# Redesigning an Antibody Fv Against a BlaI/MecI/CopY Family Regulator

The binder covers a surface of helices and adjoining loops on a bacterial transcriptional regulator of the BlaI/MecI/CopY family. Arginines and lysines give this surface a positive character, and serines, prolines and nonpolar side chains lie among them.

Target: MKPRSHLDLSRRERQIMEAVYKLGSATVSDVMAELPDPPSYSAVRAMLGKLEAKGCLEHRQEGPRYLYLAIVPRQEARESALQRLVRTFFDGSTEKAVTALLGMSAGEMTDEELDRLSAVIEEAKKGDK

Starting Fv: VH: EVQLQESGPSLVKPSQTLSLTCSVTGDSVTSDIWSWIRKFPGNKLEYMGYIDDDGDAVYHPSLKSRISITRDTSKNQYYLQLNSVTTEDTATYYCASDSYDVWGAGTTVTVSS VL: DIVLTQSPATLSVTPGDSVSLSCRASQSVESISHWYQQKSHESPRLLIKYANKLMSGIPSRFSGSGSGTDFTLSINSVETEDFGMYFCQQDYGRFATFGGGTKLEIK

Structure prediction before any mutation:
Amino acid sequence: MKPRSHLDLSRRERQIMEAVYKLGSATVSDVMAELPDPPSYSAVRAMLGKLEAKGCLEHRQEGPRYLYLAIVPRQEARESALQRLVRTFFDGSTEKAVTALLGMSAGEMTDEELDRLSAVIEEAKKGDK
Amino acid sequence: EVQLQESGPSLVKPSQTLSLTCSVTGDSVTSDIWSWIRKFPGNKLEYMGYIDDDGDAVYHPSLKSRISITRDTSKNQYYLQLNSVTTEDTATYYCASDSYDVWGAGTTVTVSS
Amino acid sequence: DIVLTQSPATLSVTPGDSVSLSCRASQSVESISHWYQQKSHESPRLLIKYANKLMSGIPSRFSGSGSGTDFTLSINSVETEDFGMYFCQQDYGRFATFGGGTKLEIK
């Protein structure tokens, strides 16, 4: 079964996945500590089970408790989140999203960081990727 | 700021379906998890089930064959439907957030011929 | 299902007394236990979450303790507004369950 991306998750499901990615692995109590205004313990436990059934999480037994881990690698999850952000707020335009990010941080970047970004752009022009 | 209010019939005949509405204000019904809880004569509380922010419902096994919890996002409401009621379903019904810190005022339903 | 047994069923006291209410679970619920107050014609009010976390707006004379199977709600110097029903709840099992309640009444 192929895991679904974060783009299809409900608000609380997304918060839970973010908590698991932040912690690396998590018990129900660990997730509860990360959620804003957490719902009941039993509801969070049920949602972790639902995310597992959806192929987003797996668990290991750690004594009397489950330890949940994300199935999709963190880098792939990052890519899905960026796709959602670009689609939702930038009309699918990568150029608009990158421009906005640079506008937000322009005064805080070193010349070396800007040179590296320029190199990445130049490589993209060659690779047509 | 979140407020919950139950509405529905106060009297239902045996074998009929009990249908209750919870109106949610101050928050979106899709932004959290919402529960139904009832209190029987004699002060026994029973957790019935919840609907999560994905719209999936979870039910207590003792009610699983008779209960349905659904929502209408356009009206910002969620619903309890309990089929084939008997006099043992006479209770005060509450809607509540699933963190249990916000409760409706409750609505008393009597099941009687 | 996890059964919660509350004792005593009724507790008659004079304002100013200090009291403790007991809740015992049929199996460990770790610290996933909560306490509610319900006065006549009102809905339940959450007092304590997770055995000992006092909810915002609840007077500091209320406190909770315990873990595993034994939980206690303590009221230091009962006030007239405290009379009513008190319920414990566990939320650790497959489904939440409530205790049968303790009625706190004026002597």

Numbering runs sequentially along each chain and follows no antibody convention. The heavy chain lies over target Ser10 to Arg12, Pro39, Ser40, Ala43, Met47 and Lys50, while the light chain meets Tyr41, Ser42, Arg45 and Arg65.

Nothing here is measured: the structures are predictions, and the effects on binding are at best plausible estimates drawn from them. Each step applies several swaps to the best design so far, the incumbent, and compares the result with it.

## Step 1

Heavy-chain Ser31Leu (CDR-H1) and light-chain Arg94Glu (CDR-L3) are predicted to enhance affinity. Leu31 keeps the backbone hydrogen bond to target Arg11 and adds packing against it. Position 94 stays peripheral, but a negative charge replaces a positive one near target Arg45. Either change could supply the gain, and both pass into the new incumbent.

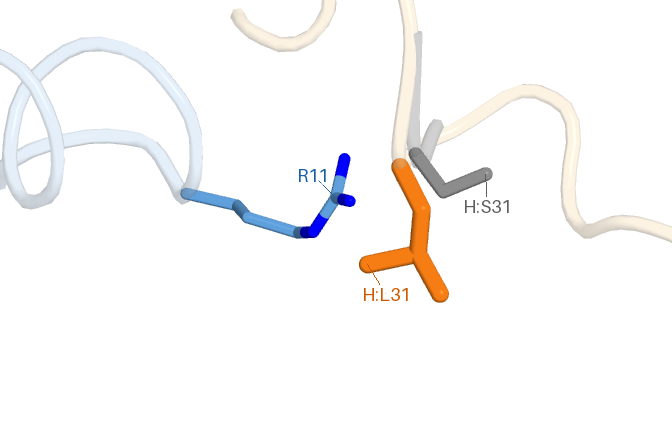
Heavy-chain Ser31Leu beside target Arg11, with the old side chain in gray, the new one in orange and the target in blue. Throughout, dashed lines are the polar contacts of just the one model drawn; the text counts only contacts that most of the models share.

## Step 2

With heavy-chain Ile33Trp and Asp53Asn, predicted affinity falls sharply. In CDR-H2, Asp53 hydrogen-bonds to target Ser10 and the backbone of Arg11 and Arg12, whereas asparagine keeps only the Ser10 bond. A carboxylate probably suits the start of this helix, where backbone amides seek acceptors. Trp33 trades target Pro39 for Ala43 and Ala46, and may crowd heavy-chain Tyr50 off Ala43. The incumbent stays.

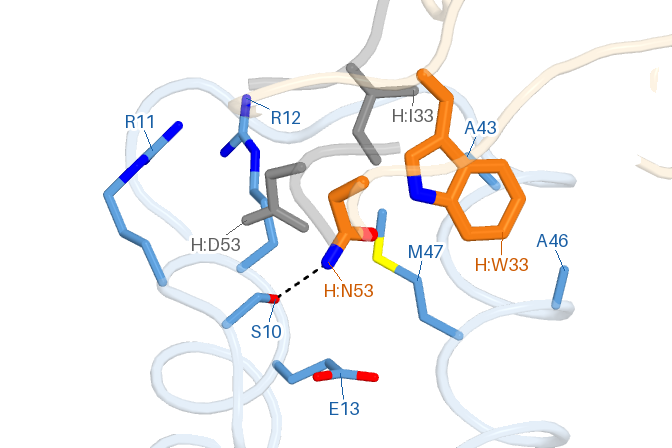
Heavy-chain Asp53Asn and Ile33Trp with target Ser10 to Glu13, Ala43, Ala46 and Met47.

## Step 3

Heavy-chain Asp32Ser and Asp98Tyr are predicted to be strongly deleterious. In the incumbent, Asp32 forms a salt bridge with target Arg12, and Asp98 in CDR-H3 holds target Ser40 through side-chain and backbone hydrogen bonds. The variant cannot be placed reliably on the target, so its contacts are unknown. Neither swap is kept.

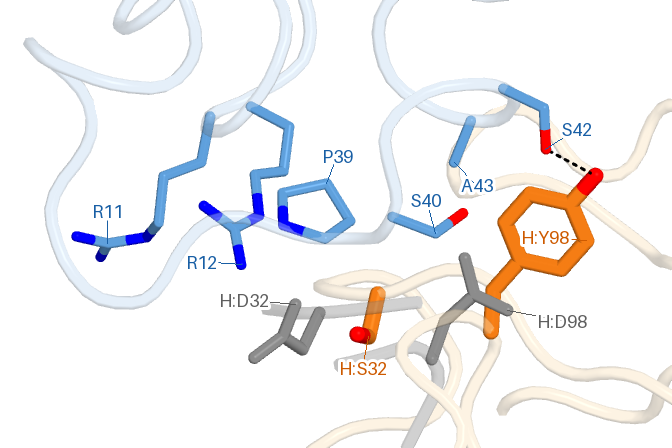
Heavy-chain Asp98Tyr and Asp32Ser near target Arg11, Arg12, Pro39, Ser40, Ser42 and Ala43.

## Step 4

Combining heavy-chain Asp32Gln with light-chain Asp91Gln and Gly93Trp is expected to reduce affinity greatly. The model finds no trustworthy arrangement for this complex. Besides the bridge to target Arg12, the swaps endanger Asp91's hydrogen bonds to target Tyr41 and Ser42, and put a bulky ring where Gly93's backbone bonds to target Arg45. All are discarded.

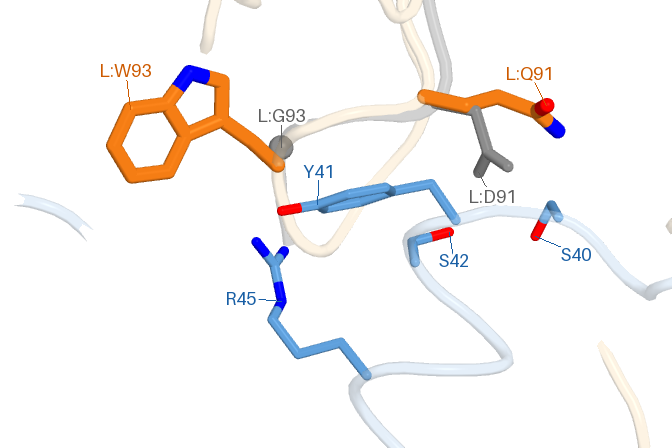
Light-chain Asp91Gln and Gly93Trp near target Ser40, Tyr41, Ser42 and Arg45.

## Step 5

The variant with heavy-chain Asp98Glu and Tyr100Asp is predicted to bind far more weakly. Glu98 still hydrogen-bonds to target Ser40 but loses the bonds to its backbone, and Asp100 gives up tyrosine's packing there. The hydrogen bond to target Arg11 from Leu31 and the Arg12 salt bridge also disappear. Because glutamate preserves the charge, side-chain length may matter at position 98. The incumbent stands.

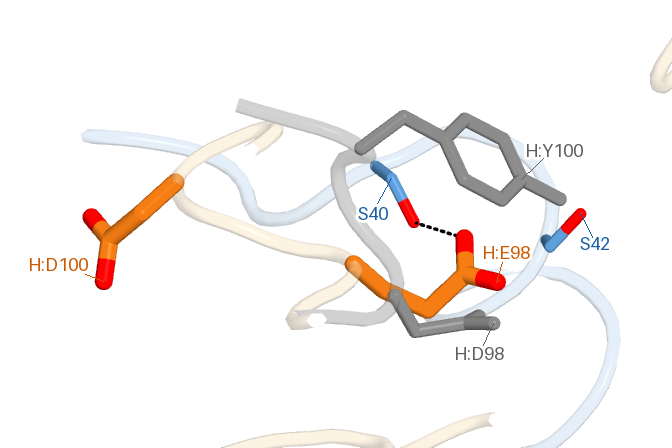
Heavy-chain Asp98Glu and Tyr100Asp with target Ser40 and Ser42, the old binder laid onto the new pose.

## Step 6

Heavy-chain Asp32Lys, together with light-chain Tyr50Lys and Tyr92Leu, is expected to hurt badly. Lys32 pairs with target Asp37 in place of Arg12, while heavy-chain Asp53 and Asp98 each lose a bond to the target backbone. The new salt bridge appears to be poor compensation. In the light chain, Leu92 preserves tyrosine's contacts, and position 50 loses only a faint touch on target Met32. None is retained.

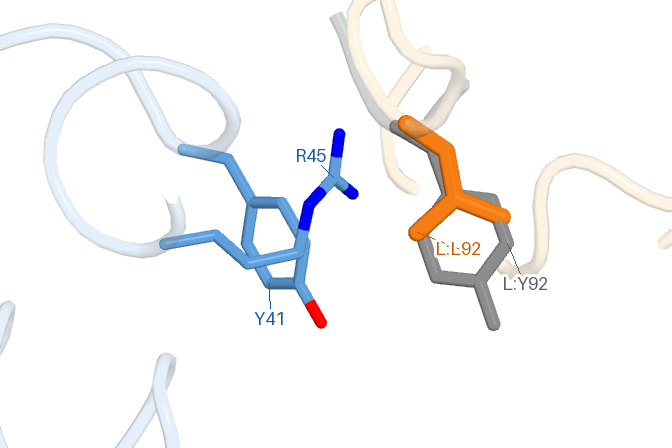
Light-chain Tyr92Leu beside target Tyr41 and Arg45.

## Step 7

Predicted affinity drops steeply with heavy-chain Asp54Arg and Asp98Val. Asp54 bridges to target Lys50 and Lys54 but lies near the like-charged Glu13. Arginine inverts this compromise, pairing with Glu13 while approaching Lys54. Val98 merely rests against target Ser40, without hydrogen bonds, which is a plausible source of the loss. The incumbent is unchanged.

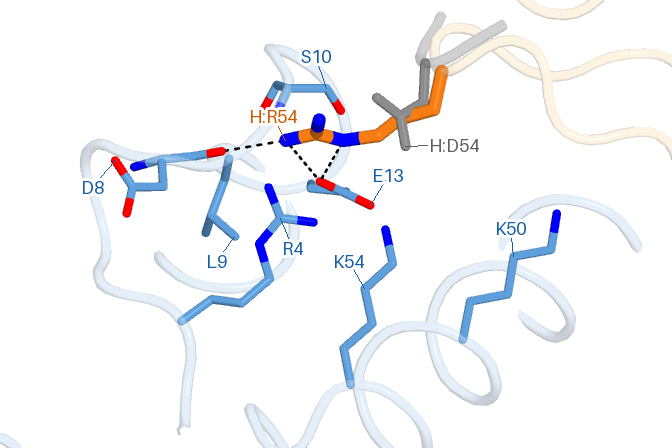
Heavy-chain Asp54Arg among target residues including Asp8, Ser10, Glu13, Lys50 and Lys54.

## Step 8

Heavy-chain Asp54Val, Asp98Tyr and Ser99Phe are predicted to weaken binding severely. The swaps remove the aspartates facing the target lysines and Ser40, and enlarge a serine that only skims target Pro38 to Ser40. As with the earlier Tyr98 variant, no dependable pose emerges, so contacts cannot apportion the loss. The set is dropped.

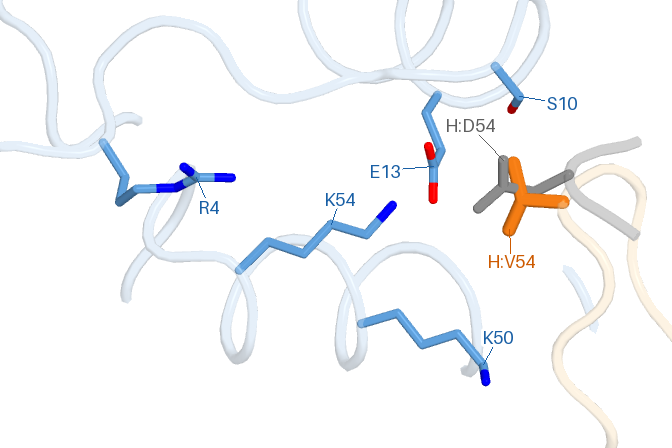
Heavy-chain Asp54Val near target Arg4, Ser10, Glu13, Lys50 and Lys54.

## Step 9

Heavy-chain Asp32Trp and Asp56Ser bring a large fall in predicted affinity. Trp32 packs broadly against target Arg12, Ile16, Pro39, Ala43 and Met47. However, the salt bridges from Asp32 to Arg12 and from Asp56 to Lys50 vanish, and heavy-chain Leu31 leaves Arg11. Added nonpolar contact apparently does not repay these losses, and the incumbent remains.

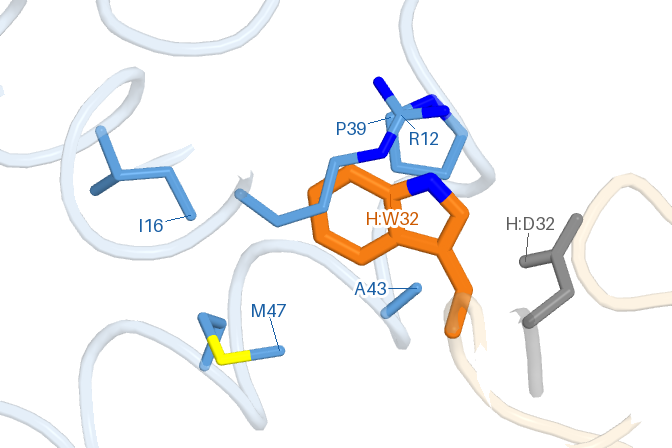
Heavy-chain Asp32Trp with target Arg12, Ile16, Pro39, Ala43 and Met47, the old binder laid onto the new pose.

## Step 10

With heavy-chain Ile33Val and Asp54Gly, the Fv is predicted to bind more tightly. Val33 keeps target Pro39 but releases Met47. Gly54 surrenders the salt bridges to target Lys50 and Lys54 and escapes the repulsion from Glu13. That relief, or glycine's freedom in a loop, may outweigh the lost contacts, although valine could also contribute. This design becomes the incumbent.

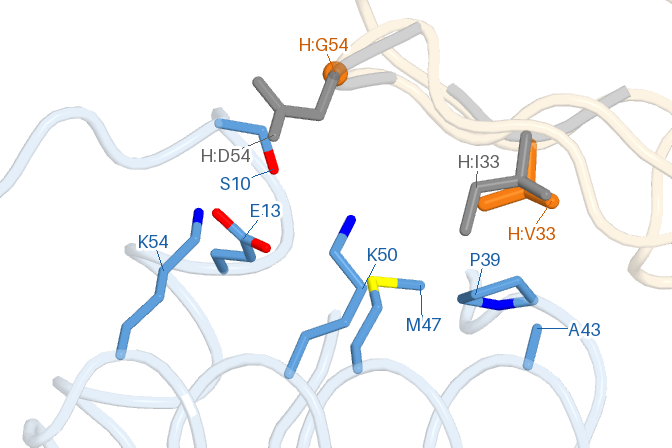
Heavy-chain Asp54Gly and Ile33Val with target Ser10, Glu13, Pro39, Ala43, Met47, Lys50 and Lys54.

## Step 11

Heavy-chain Asp53Val and Asp98Asn are expected to reduce affinity substantially. Val53 cannot accept hydrogen bonds through its side chain and loses hold of target Ser10, Arg11 and Arg12. Asn98 keeps a bond to target Ser40 but none to its backbone, so matching aspartate's shape seems insufficient. Both aspartates stay in the incumbent.

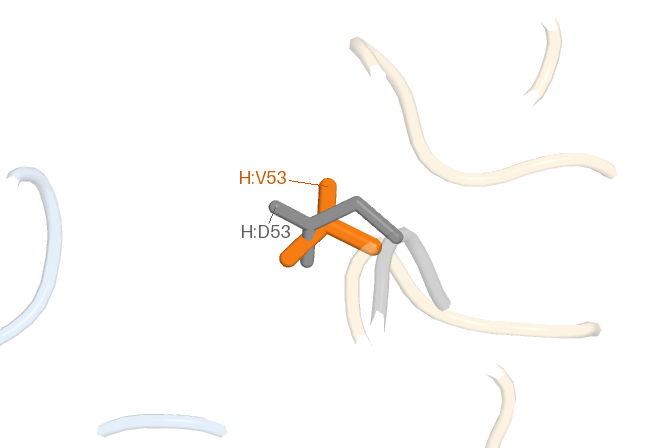
Heavy-chain Asp53Val, the old binder laid onto the new pose, with no target residue near enough to draw.

## Step 12

Heavy-chain Thr30Ala and Ala57Thr, with light-chain Phe95Val, are predicted to be beneficial. None of these positions touches the target consistently, before or after. Heavy-chain Asp52 gains packing on target Met47, hinting at an adjustment of the loops, but the contacts offer no direct explanation. All three swaps join the incumbent.

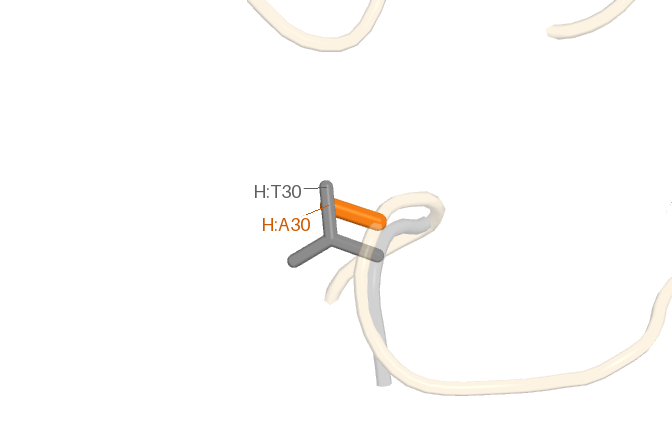
Heavy-chain Thr30Ala, with no target residue close enough to be shown.

## Step 13

After heavy-chain Asp32Pro and light-chain Tyr50Ser, predicted binding is much weaker. The incumbent's Asp32 now bridges to both target Arg11 and Arg12, and proline engages neither. Heavy-chain Leu31 and Asp98 also lose backbone hydrogen bonds. Light-chain Tyr50 only brushes target Met32 and Tyr41, making the uncharged, rigid proline the likelier cause. Neither swap is adopted.

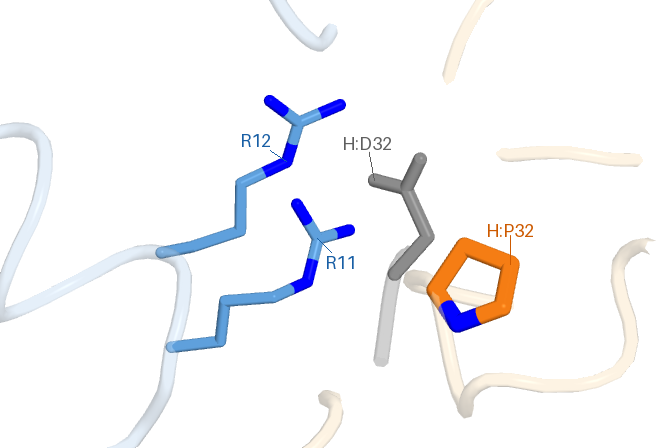
Heavy-chain Asp32Pro beside target Arg11 and Arg12.

## Step 14

Light-chain Glu30Thr and Tyr92Phe are predicted to be neutral. Glu30, which bridges to target Arg65 in the starting design, barely reaches it in the incumbent, so threonine forfeits little. Phe92 preserves the packing on target Tyr41 and the backbone bond to Arg45, suggesting that the hydroxyl is dispensable. With no gain, the incumbent holds.

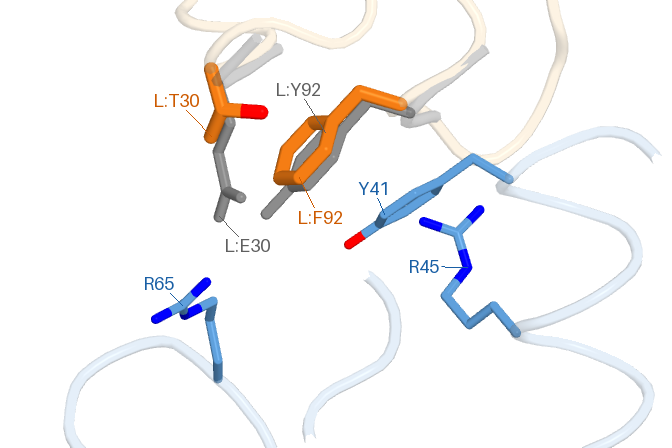
Light-chain Tyr92Phe and Glu30Thr with target Tyr41, Arg45 and Arg65.

## Step 15

Heavy-chain Leu31Ser, Val33Leu and Asp53Ser are expected to hurt, though less than the earlier losing sets. Ser31 keeps leucine's contacts with target Arg11, and Leu33 extends its packing to Arg12 and Met47. Ser53, like asparagine before it, bonds to target Ser10 but misses the backbone of Arg11 and Arg12, a likely reason for the decline. The swaps are set aside.

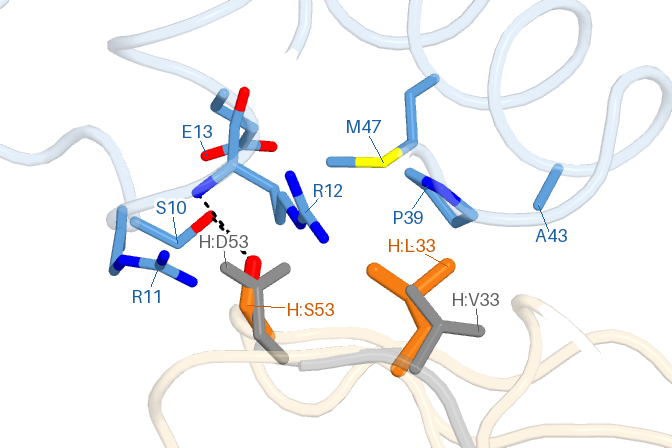
Heavy-chain Asp53Ser and Val33Leu with target Ser10 to Glu13, Pro39, Ala43 and Met47.

## Step 16

Heavy-chain Tyr100Gly, with light-chain Ile32Val and Gly93Ser, leaves predicted affinity essentially unchanged. Val32 still packs on target Tyr41, but Gly100 abandons target Ser40 and Ser93 loses the backbone bond to Arg45. These contacts appear expendable, which suggests that Asp98Glu, or the new charge at position 100, matters more in step 5 than the missing ring. The incumbent is kept.

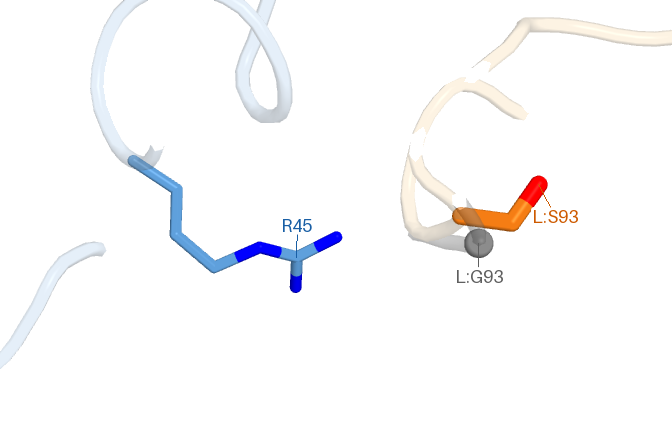
Light-chain Gly93Ser beside target Arg45.

## Step 17

Heavy-chain Asp32Glu and Tyr50Phe, with light-chain Asp91Tyr, are predicted to be highly deleterious. Glu32 preserves the bridges to target Arg11 and Arg12, and Phe50 still packs on Ala43. Tyr91, however, exchanges hydrogen bonds to target Tyr41 and Ser42 for packing on Ser40, whose backbone loses its bonds to heavy-chain Asp98. Disruption at the start of this helix is the likeliest explanation, and the incumbent remains.

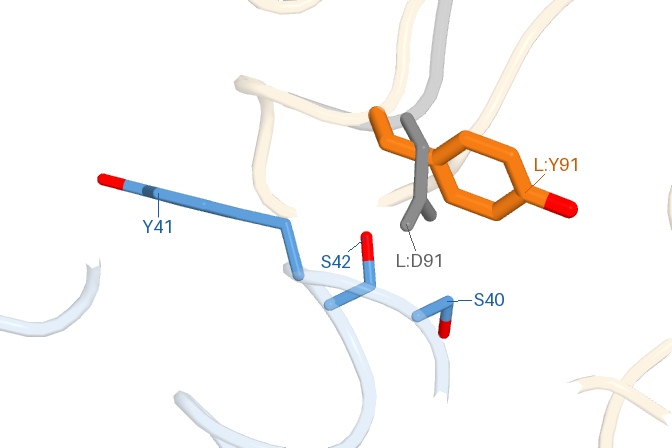
Light-chain Asp91Tyr with target Ser40, Tyr41 and Ser42.

## What the target asks of a binder

The best design is the incumbent from step 12, which has a confidently modelled interface and is predicted to bind far more tightly than the starting Fv. It carries heavy-chain Thr30Ala, Ser31Leu, Ile33Val, Asp54Gly and Ala57Thr, and light-chain Arg94Glu and Phe95Val.

Final Fv: VH: EVQLQESGPSLVKPSQTLSLTCSVTGDSVALDVWSWIRKFPGNKLEYMGYIDDGGDTVYHPSLKSRISITRDTSKNQYYLQLNSVTTEDTATYYCASDSYDVWGAGTTVTVSS VL: DIVLTQSPATLSVTPGDSVSLSCRASQSVESISHWYQQKSHESPRLLIKYANKLMSGIPSRFSGSGSGTDFTLSINSVETEDFGMYFCQQDYGEVATFGGGTKLEIK

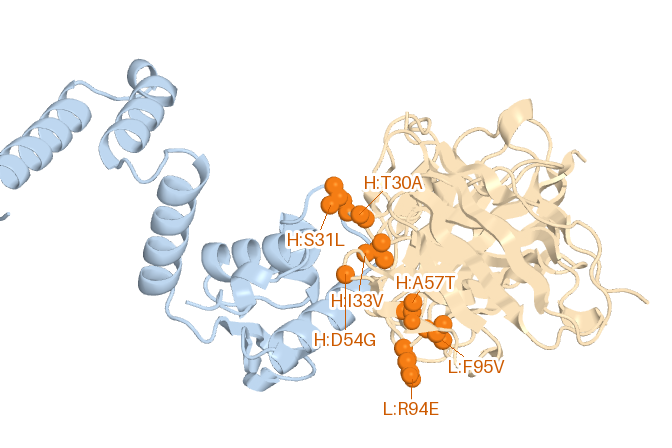
The final complex, with the target in pale blue, the binder in pale orange and the changed side chains as orange spheres.

The predictions favor short acidic side chains at the starts of two target helices. At one, heavy-chain Asp53 bonds to target Ser10 and the adjoining backbone, while heavy-chain Asp32 pairs with Arg11 and Arg12. At the other, heavy-chain Asp98 and light-chain Asp91 hold target Ser40 to Ser42. Every variant replacing one of these aspartates loses predicted affinity, although no swap is tested alone. Heavy-chain Asp52 and Asp56 add salt bridges to target Lys50.

Around this core, the favored design has modest nonpolar residues at heavy-chain 31 and 33, glycine at heavy-chain 54 amid mixed target charges, and an aromatic ring at light-chain 92 against target Tyr41. Heavy-chain 100 and light-chain 30, 32 and 93 appear to tolerate smaller or compact replacements. The predictions argue against reversing the aspartates' charges, altering their reach, or trading their hydrogen bonds and salt bridges for bulky packing.